Designing a nanobody against a Macadamia double-strand break formation protein

How does a binder grip a largely helical surface where glutamates lie among aromatic rings and arginines? It has to pair with the acids and cover the rings while accommodating nearby positive charge. This site belongs to protein DOUBLE-STRAND BREAK FORMATION isoform X1 from Macadamia integrifolia, and the binder is a nanobody (VHH).

Target sequence, possibly one domain of the protein: MCQVSGTVAERTSLFRSQVENRRLNEGTLQILESVLTSKDVKSLLEIRSCLSEFVRSELAYILQEIAEKTVEQKLSVLEFFVRTFALVGHVESCLMLRYEALILRQHKSTTHLWLHVSYEEWLAFAERSLNNGFYSIAVKIVVGVVDMQKLELNPSMTVDRAIQRTKTCAADPL

Starting nanobody: QVQLVESGGGLVQAEGSLRLSCLVSGDISNIPGMGWYRQAPGKQREFVARIDKDGSLRYADSVRGRFTISKDNSKKTLYLQMGSLQPEDTAVYYCRLLRKKIYWGQGTQVTVSS

Co-folded model of the target and the binder:
Amino acid sequence: MCQVSGTVAERTSLFRSQVENRRLNEGTLQILESVLTSKDVKSLLEIRSCLSEFVRSELAYILQEIAEKTVEQKLSVLEFFVRTFALVGHVESCLMLRYEALILRQHKSTTHLWLHVSYEEWLAFAERSLNNGFYSIAVKIVVGVVDMQKLELNPSMTVDRAIQRTKTCAADPL
Amino acid sequence: QVQLVESGGGLVQAEGSLRLSCLVSGDISNIPGMGWYRQAPGKQREFVARIDKDGSLRYADSVRGRFTISKDNSKKTLYLQMGSLQPEDTAVYYCRLLRKKIYWGQGTQVTVSS
Repeated sequence: MCQVSGTVAERTSLFRSQVENRRLNEGTLQILESVLTSKDVKSLLEIRSCLSEFVRSELAYILQEIAEKTVEQKLSVLEFFVRTFALVGHVESCLMLRYEALILRQHKSTTHLWLHVSYEEWLAFAERSLNNGFYSIAVKIVVGVVDMQKLELNPSMTVDRAIQRTKTCAADPL
Repeated sequence: QVQLVESGGGLVQAEGSLRLSCLVSGDISNIPGMGWYRQAPGKQREFVARIDKDGSLRYADSVRGRFTISKDNSKKTLYLQMGSLQPEDTAVYYCRLLRKKIYWGQGTQVTVSS
């Protein structure tokens, strides 16, 4: 439950209403951005936490609702929530949803060739995951890149470098 | 084929109460989500409340504290208890189920007079 005041409360309520009514579009993201430009830093931390919980709950429902939709429709919904979690600063959810989107694209690329995920794209995501401390996701990506490299591209320093970064980051103490 | 029949609407004065019912033609104990939406004249359909299989509840901010959603698995019925009604609550209320796909009822009219 979000405890906010004034125009921030109105904009927060409007954002929640738009998501609850499945208006998952740029206008809804703009409302979210306006909430997050509040000058009160203490209020922003609570707002981010509260909205993250709300969005995660709605996403669980929405994923069930779109199970029979086209791949394009599913990707559009995932992109909305990737951007939403990025804005509220929930990096873990943002990366997990980005990973699911890449998996969906790769799975459907046998019939929709334009959805193909290149090894460069996988490696860029692996690097981002490592830089944010999400090593298990990065390991999964490196395994997938090895399979793709066998078929599509010559071995490169980029792949070897990503593998080395995964091993190095996994060994680093926190 | 799943059928949904809403009932319990009508005309009520402001600050009054109504209880809406949605009778489902099949078992509802394992349905992932059930809920209510409403559509006022000239407006888009909007979310009101839902109850999921694990009992979790969600309400639109405009109705929180005034409306209560519940279900009775033995009667195959979803309920919406509406209290402290205001003219802004005037709308056609729709029952919704999420199963393999989304099912909607035909709606029941609620009119709140001042």

Nothing here is measured: all structures and outcomes are computed predictions. Numbering is sequential along each chain and follows no antibody scheme.

The starting nanobody, the first lead, uses both its binding loops (CDRs) and its framework. In CDR2, Arg50 and Arg58 form salt bridges with target Glu58. In CDR3, Arg96 pairs with target Glu65, while Leu98 rests against target Gln64 and Glu65. Framework residues Gln44, Phe47 and Asp61 meet the target between Ser13 and Arg23. All changes are made in the nanobody.

Problem 1. What does Arg50→Leu in CDR2 do to the starting design?

Solution. Predicted binding is much weaker. Arg50 pairs with target Glu58 and lies against target Tyr61, despite being near target Arg22. With leucine, the nanobody cannot be placed reliably. Losing the salt bridge and the long side chain probably costs more than relief from repulsion returns.

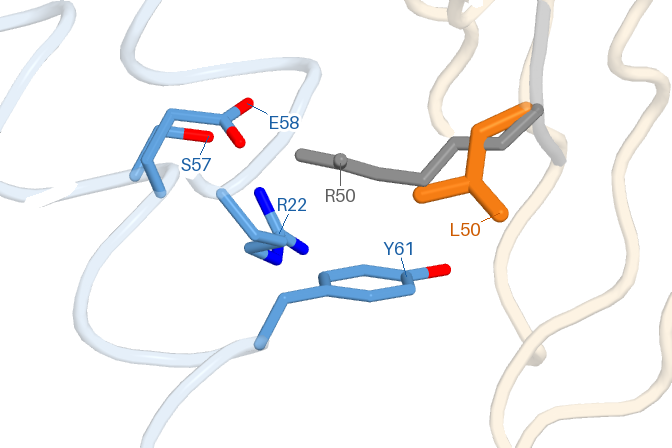
Arg50→Leu is overlaid on the earlier pose, with the old side chain gray, the new one orange, and target Arg22, Ser57, Glu58 and Tyr61 blue. In every panel, a dashed line is a polar contact in that particular model; the description keeps to bonds found in a majority of the models.

Problem 2. How do Pro32→Val in CDR1 and Asp52→Leu in CDR2 fare together?

Solution. The variant is far inferior by the score. In the current lead, Pro32 contacts target Gln64, and Asp52 meets target Tyr61 through packing and a backbone hydrogen bond. The variant has no dependable binding geometry, and this comparison cannot separate the two changes.

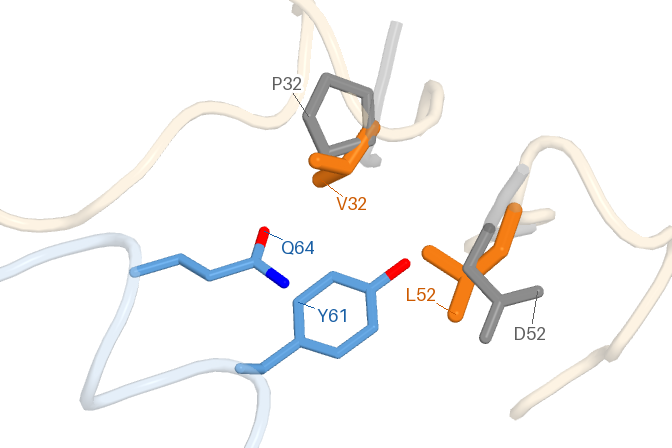
Pro32→Val and Asp52→Leu are overlaid on the earlier pose beside target Tyr61 and Gln64.

Problem 3. What follows from Leu98→Met with Lys100→Tyr, both in CDR3?

Solution. The pair is predicted to be beneficial, and the variant becomes the current lead. Met98 keeps leucine's contacts with target Gln64 and Glu65 and adds target Tyr61. That tyrosine gains a hydrogen bond from binder Arg96 but loses its packing with binder Asp52. Lys100 only grazes target Glu68, and Tyr100 has no consistent partner. Rearrangement around the target's ring may explain the gain, though neither change can be credited alone.

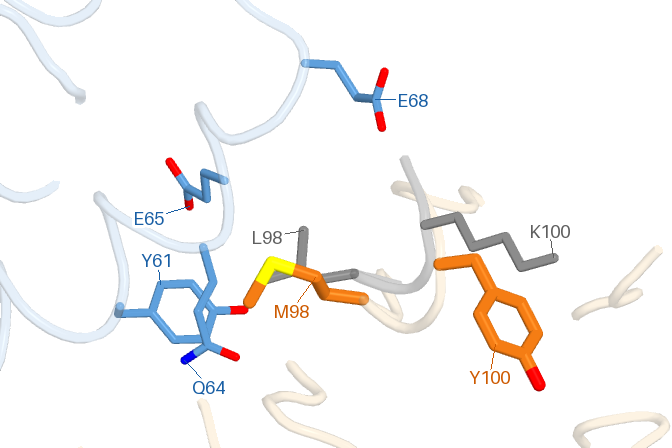
Leu98→Met and Lys100→Tyr appear with target Tyr61, Gln64, Glu65 and Glu68.

Problem 4. How does Tyr59→His in CDR2 compare with the current lead?

Solution. Predicted binding is stronger, and His59 is carried forward. Both side chains merely brush target Glu20, so the contacts do not explain the gain.

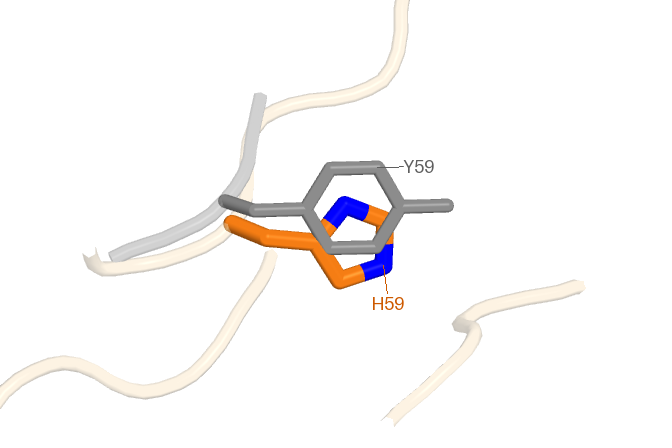
Tyr59→His is shown with no target residue close enough to draw.

Problem 5. What does Pro32→Val do by itself?

Solution. It is predicted to be neutral and is not kept. Proline in the current lead skims target Tyr61 and Gln64, whereas valine settles against Gln64 without evident reward. This points toward Asp52→Leu, or the combination, as the trouble in variant 2, although the background differs.

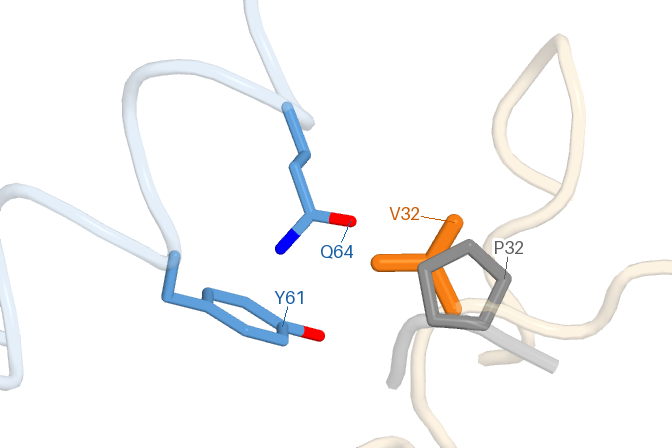
Pro32→Val appears beside target Tyr61 and Gln64.

Problem 6. What is the effect of Ile102→Thr in CDR3?

Solution. The change is predicted to be strongly deleterious. Either residue makes only glancing contact with target Glu65, but other contacts shift. Binder Met98 loses its packing with target Tyr61 and Gln64, while binder Arg96 loses its hydrogen bond to Tyr61 and approaches the like-charged target Arg22. Isoleucine may support the loop's shape in a way that smaller, polar threonine cannot.

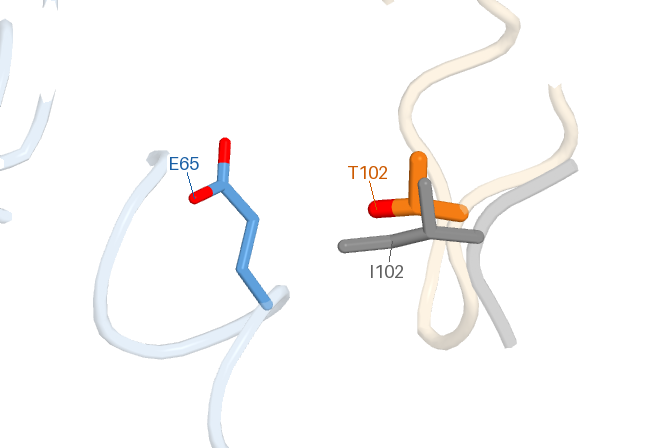
Ile102→Thr is shown with target Glu65.

Problem 7. How does a variant with Gly33→Val, Arg50→Lys, Arg58→Tyr and Arg96→Gly fare?

Solution. By the score it is far inferior, and no reliable complex emerges. Gly33 in CDR1 lightly touches target Tyr61, while the three arginines supply the salt bridges to target Glu58 and Glu65. Arg58 also lies against target Phe54 and hydrogen-bonds to target Ser57. Disrupted charge pairing is a plausible cause, but no single change is isolated.

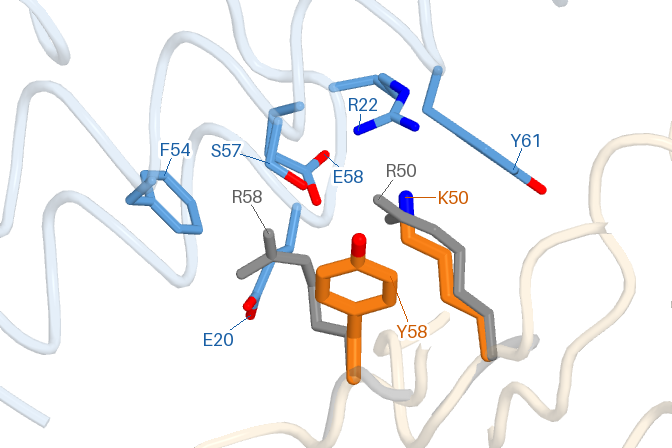
Arg50→Lys and Arg58→Tyr are overlaid on the earlier pose near target Phe54, Ser57, Glu58 and Tyr61.

Problem 8. What happens with Tyr100→Val in CDR3?

Solution. Predicted binding becomes much weaker. Tyrosine here just reaches target Glu68, and valine makes no lasting contact. Target Tyr61 loses its hydrogen bond with binder Arg96 and gains one with binder Asp52. These shifts hardly explain so large a loss; perhaps valine, which branches next to the backbone, distorts the loop.

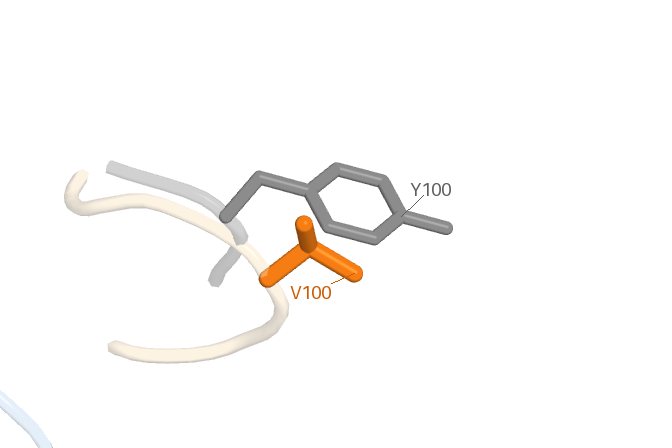
Tyr100→Val is shown with no target residue in drawing range.

Problem 9. How does the current lead respond to Lys53→Asn in CDR2?

Solution. The change is predicted to be deleterious and is dropped. Neither residue steadily touches the target, so contacts offer no explanation. Removing a positive charge might reduce longer-range attraction to the target's glutamates.

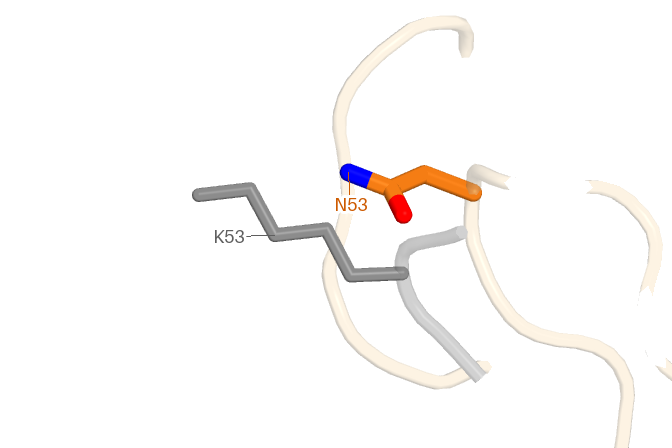
Lys53→Asn is shown with no target residue near enough to include.

Problem 10. What results from Asp52→Glu together with Ile102→Leu?

Solution. The variant is far inferior by the score, and its placement is uncertain. Asp52 grazes target Ser57 and Tyr61, and Ile102 grazes target Glu65. Both changes preserve chemical class, so length or branching may matter, though at which position is unclear.

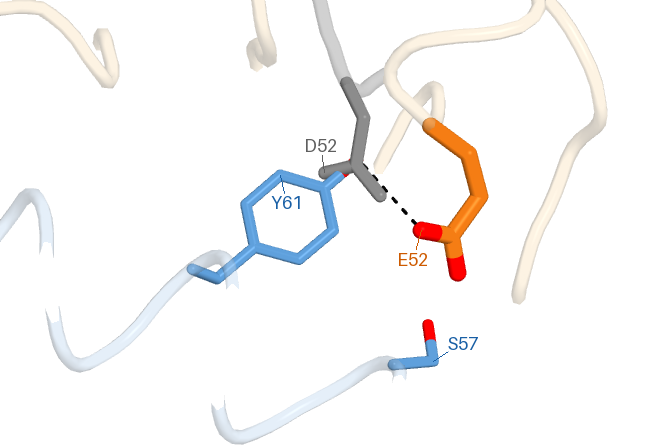
Asp52→Glu appears with target Ser57 and Tyr61.

Problem 11. How does a variant with Ile31→Val, Pro32→Val, Met98→Leu and Tyr100→Gly fare?

Solution. It is superior by the score and becomes the current lead, keeping His59. In CDR1, position 31 stays off the target, while Val32 turns proline's light touch on target Tyr61 and Gln64 into packing. Leu98 covers target Tyr61, Gln64 and Glu65 as methionine does, and position 100 still skims target Glu68. Closer packing or a more flexible CDR3 may help, but credit belongs to the set, since Val32 alone is neutral. Binder Arg96 loses its hydrogen bond to target Tyr61, which suggests that this bond is dispensable.

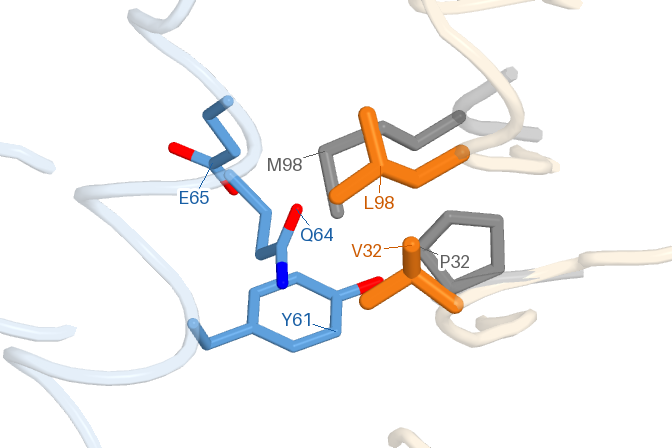
Met98→Leu and Pro32→Val appear with target Tyr61, Gln64 and Glu65.

Problem 12. What is the effect of Asp52→His in CDR2?

Solution. Predicted binding is about the same, and Asp52 stays. Both side chains lean on target Tyr61, so a negative charge seems unnecessary here.

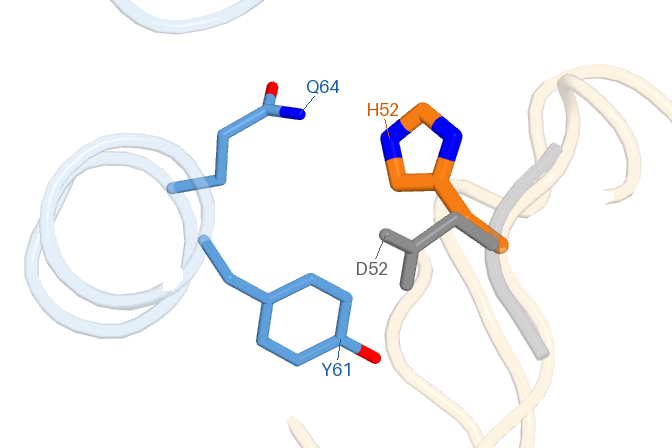
Asp52→His is shown beside target Tyr61 and Gln64.

Problem 13. What follows from combining Arg50→Ser, Asp52→Asn, Arg58→His and Leu98→Val?

Solution. The combination is predicted to be strongly deleterious, leaving no trustworthy pose. It removes both arginines that pair with target Glu58, alters position 52 beside target Tyr61, and shortens the side chain spanning target Tyr61, Gln64 and Glu65. The missing salt bridges are likely contributors, though the effects cannot be separated.

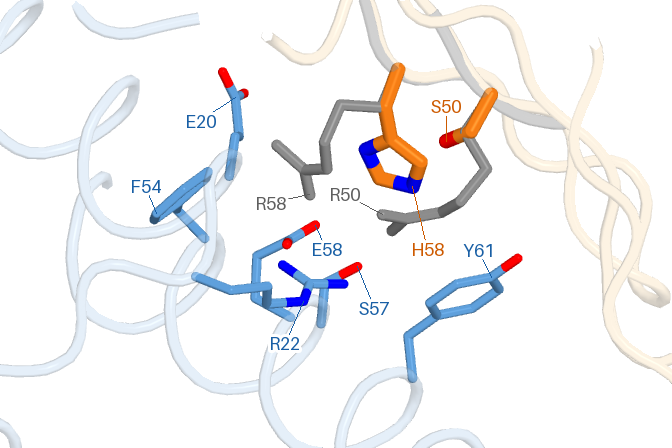
Arg58→His and Arg50→Ser are overlaid on the earlier pose near target Glu20, Phe54, Ser57, Glu58 and Tyr61.

Problem 14. How do Arg50→Met and Leu98→Lys act together?

Solution. Predicted binding is far weaker, and the variant's contacts cannot be assigned. Methionine retains much of arginine's length but cannot form a salt bridge with target Glu58. Lysine could in principle pair with target Glu65, yet it puts a charge where leucine covers target Tyr61. Either change may be responsible.

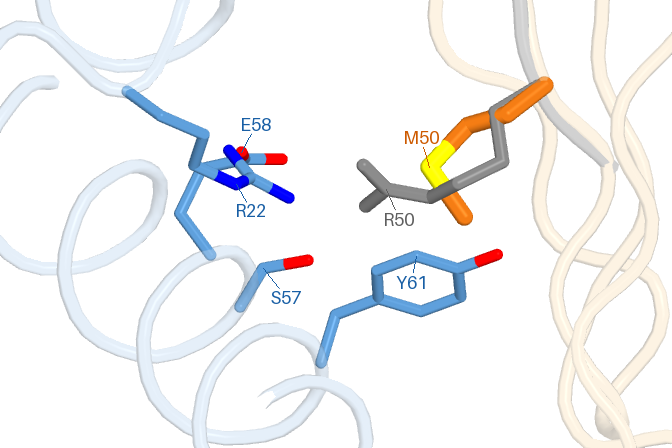
Arg50→Met is overlaid on the earlier pose near target Arg22, Ser57, Glu58 and Tyr61.

Problem 15. What happens with Val32→Ile and Leu98→Asn?

Solution. This variant is inferior by the score. Ile32 retains valine's contacts with target Tyr61 and Gln64. Asn98 keeps Tyr61 but loses leucine's packing with target Gln64 and Glu65. The shorter reach and polarity of asparagine are the likelier cause, although neither change is tested alone.

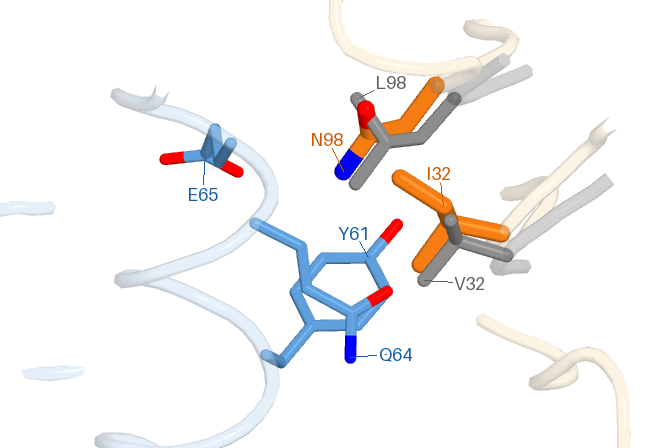
Leu98→Asn and Val32→Ile appear with target Tyr61, Gln64 and Glu65.

Problem 16. What does Arg50→Tyr do by itself?

Solution. It is predicted to be strongly deleterious, with no convincing docked arrangement. An aromatic ring might pack with target Tyr61, but it cannot replace arginine's charge pairing with target Glu58. As with leucine, the ability to pack appears insufficient here.

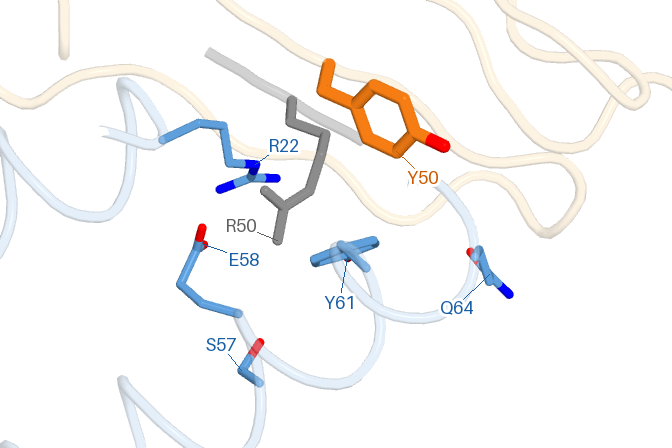
Arg50→Tyr is shown with target Arg22, Ser57, Glu58, Tyr61 and Gln64.

Problem 17. How do Gly33→Ser and Arg50→Lys compare with the current lead?

Solution. Predicted binding is much weaker, and the nanobody's position is unresolved. Lysine keeps the charge but lacks the flat guanidinium group that may suit target Glu58 and Tyr61. Serine adds bulk where glycine brushes that same tyrosine. Either could matter, so lysine alone cannot be blamed.

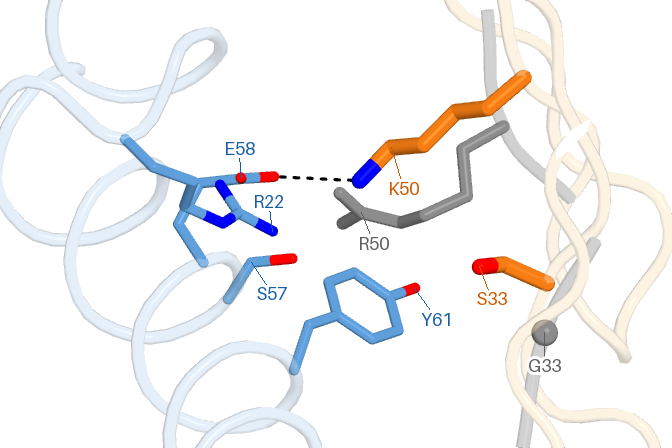
Arg50→Lys and Gly33→Ser appear with target Arg22, Ser57, Glu58 and Tyr61.

Problem 18. What results from Arg50→Lys, Arg96→Ile, Leu98→His and Gly100→Ser?

Solution. By the score the variant is far inferior, and it yields no dependable complex. Isoleucine cannot reproduce Arg96's salt bridge to target Glu65. The changes at 50 and 98 alter the partners of target Glu58 and Tyr61, while Gly100 scarcely meets target Glu68. Several losses may add up, and the current lead stands.

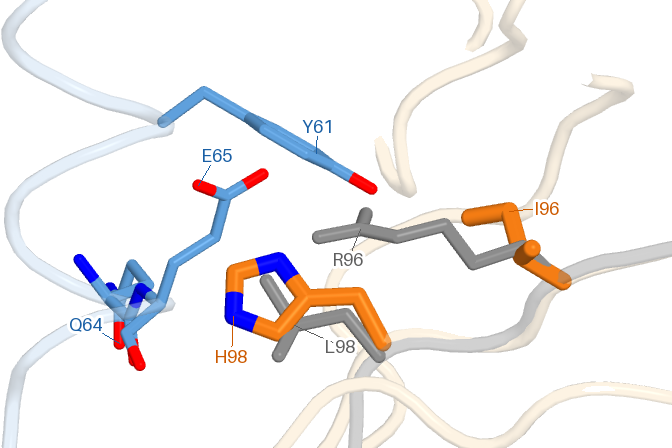
Leu98→His and Arg96→Ile are overlaid on the earlier pose near target Tyr61, Gln64 and Glu65.

The best design overall is variant 11, which is far superior to the start by the score and has a confidently predicted interface. Its net changes are Ile31→Val, Pro32→Val, Tyr59→His and Lys100→Gly.

Final nanobody: QVQLVESGGGLVQAEGSLRLSCLVSGDISNVVGMGWYRQAPGKQREFVARIDKDGSLRHADSVRGRFTISKDNSKKTLYLQMGSLQPEDTAVYYCRLLRGKIYWGQGTQVTVSS

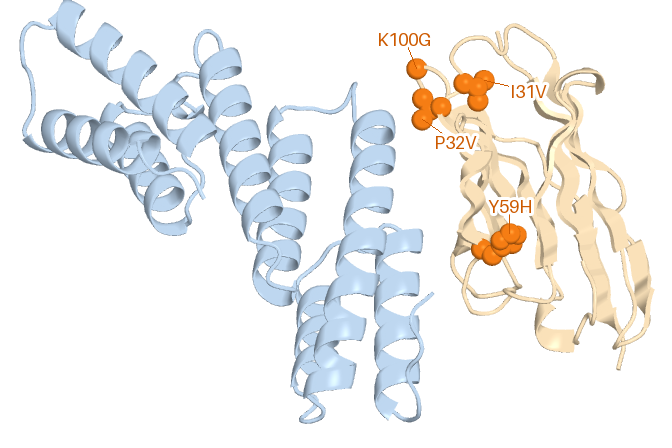
The final complex shows the target in pale blue and the nanobody in pale orange, with side chains that differ from the start as orange spheres.

For this target, the predictions favor arginines facing the glutamates: binder Arg50 and Arg58 at target Glu58, and binder Arg96 at target Glu65. The evidence is firmest for Arg50, since the others are replaced only in combinations. They also favor nonpolar cover around target Tyr61 and Gln64, from leucine or methionine at binder position 98, with valine a suitable partner at 32. Framework Gln44, Phe47 and Asp61 engage target Arg23, Glu20 and Arg16 respectively, but alternatives are untested.

Around this core, the predictions favor binder His59, Lys53 and Ile102, and accept aspartate or histidine at 52 and glycine or tyrosine at 100. They argue against replacing Arg50, against valine at 100 or threonine at 102, and, less certainly, against polar residues at 98 or leucine at 52.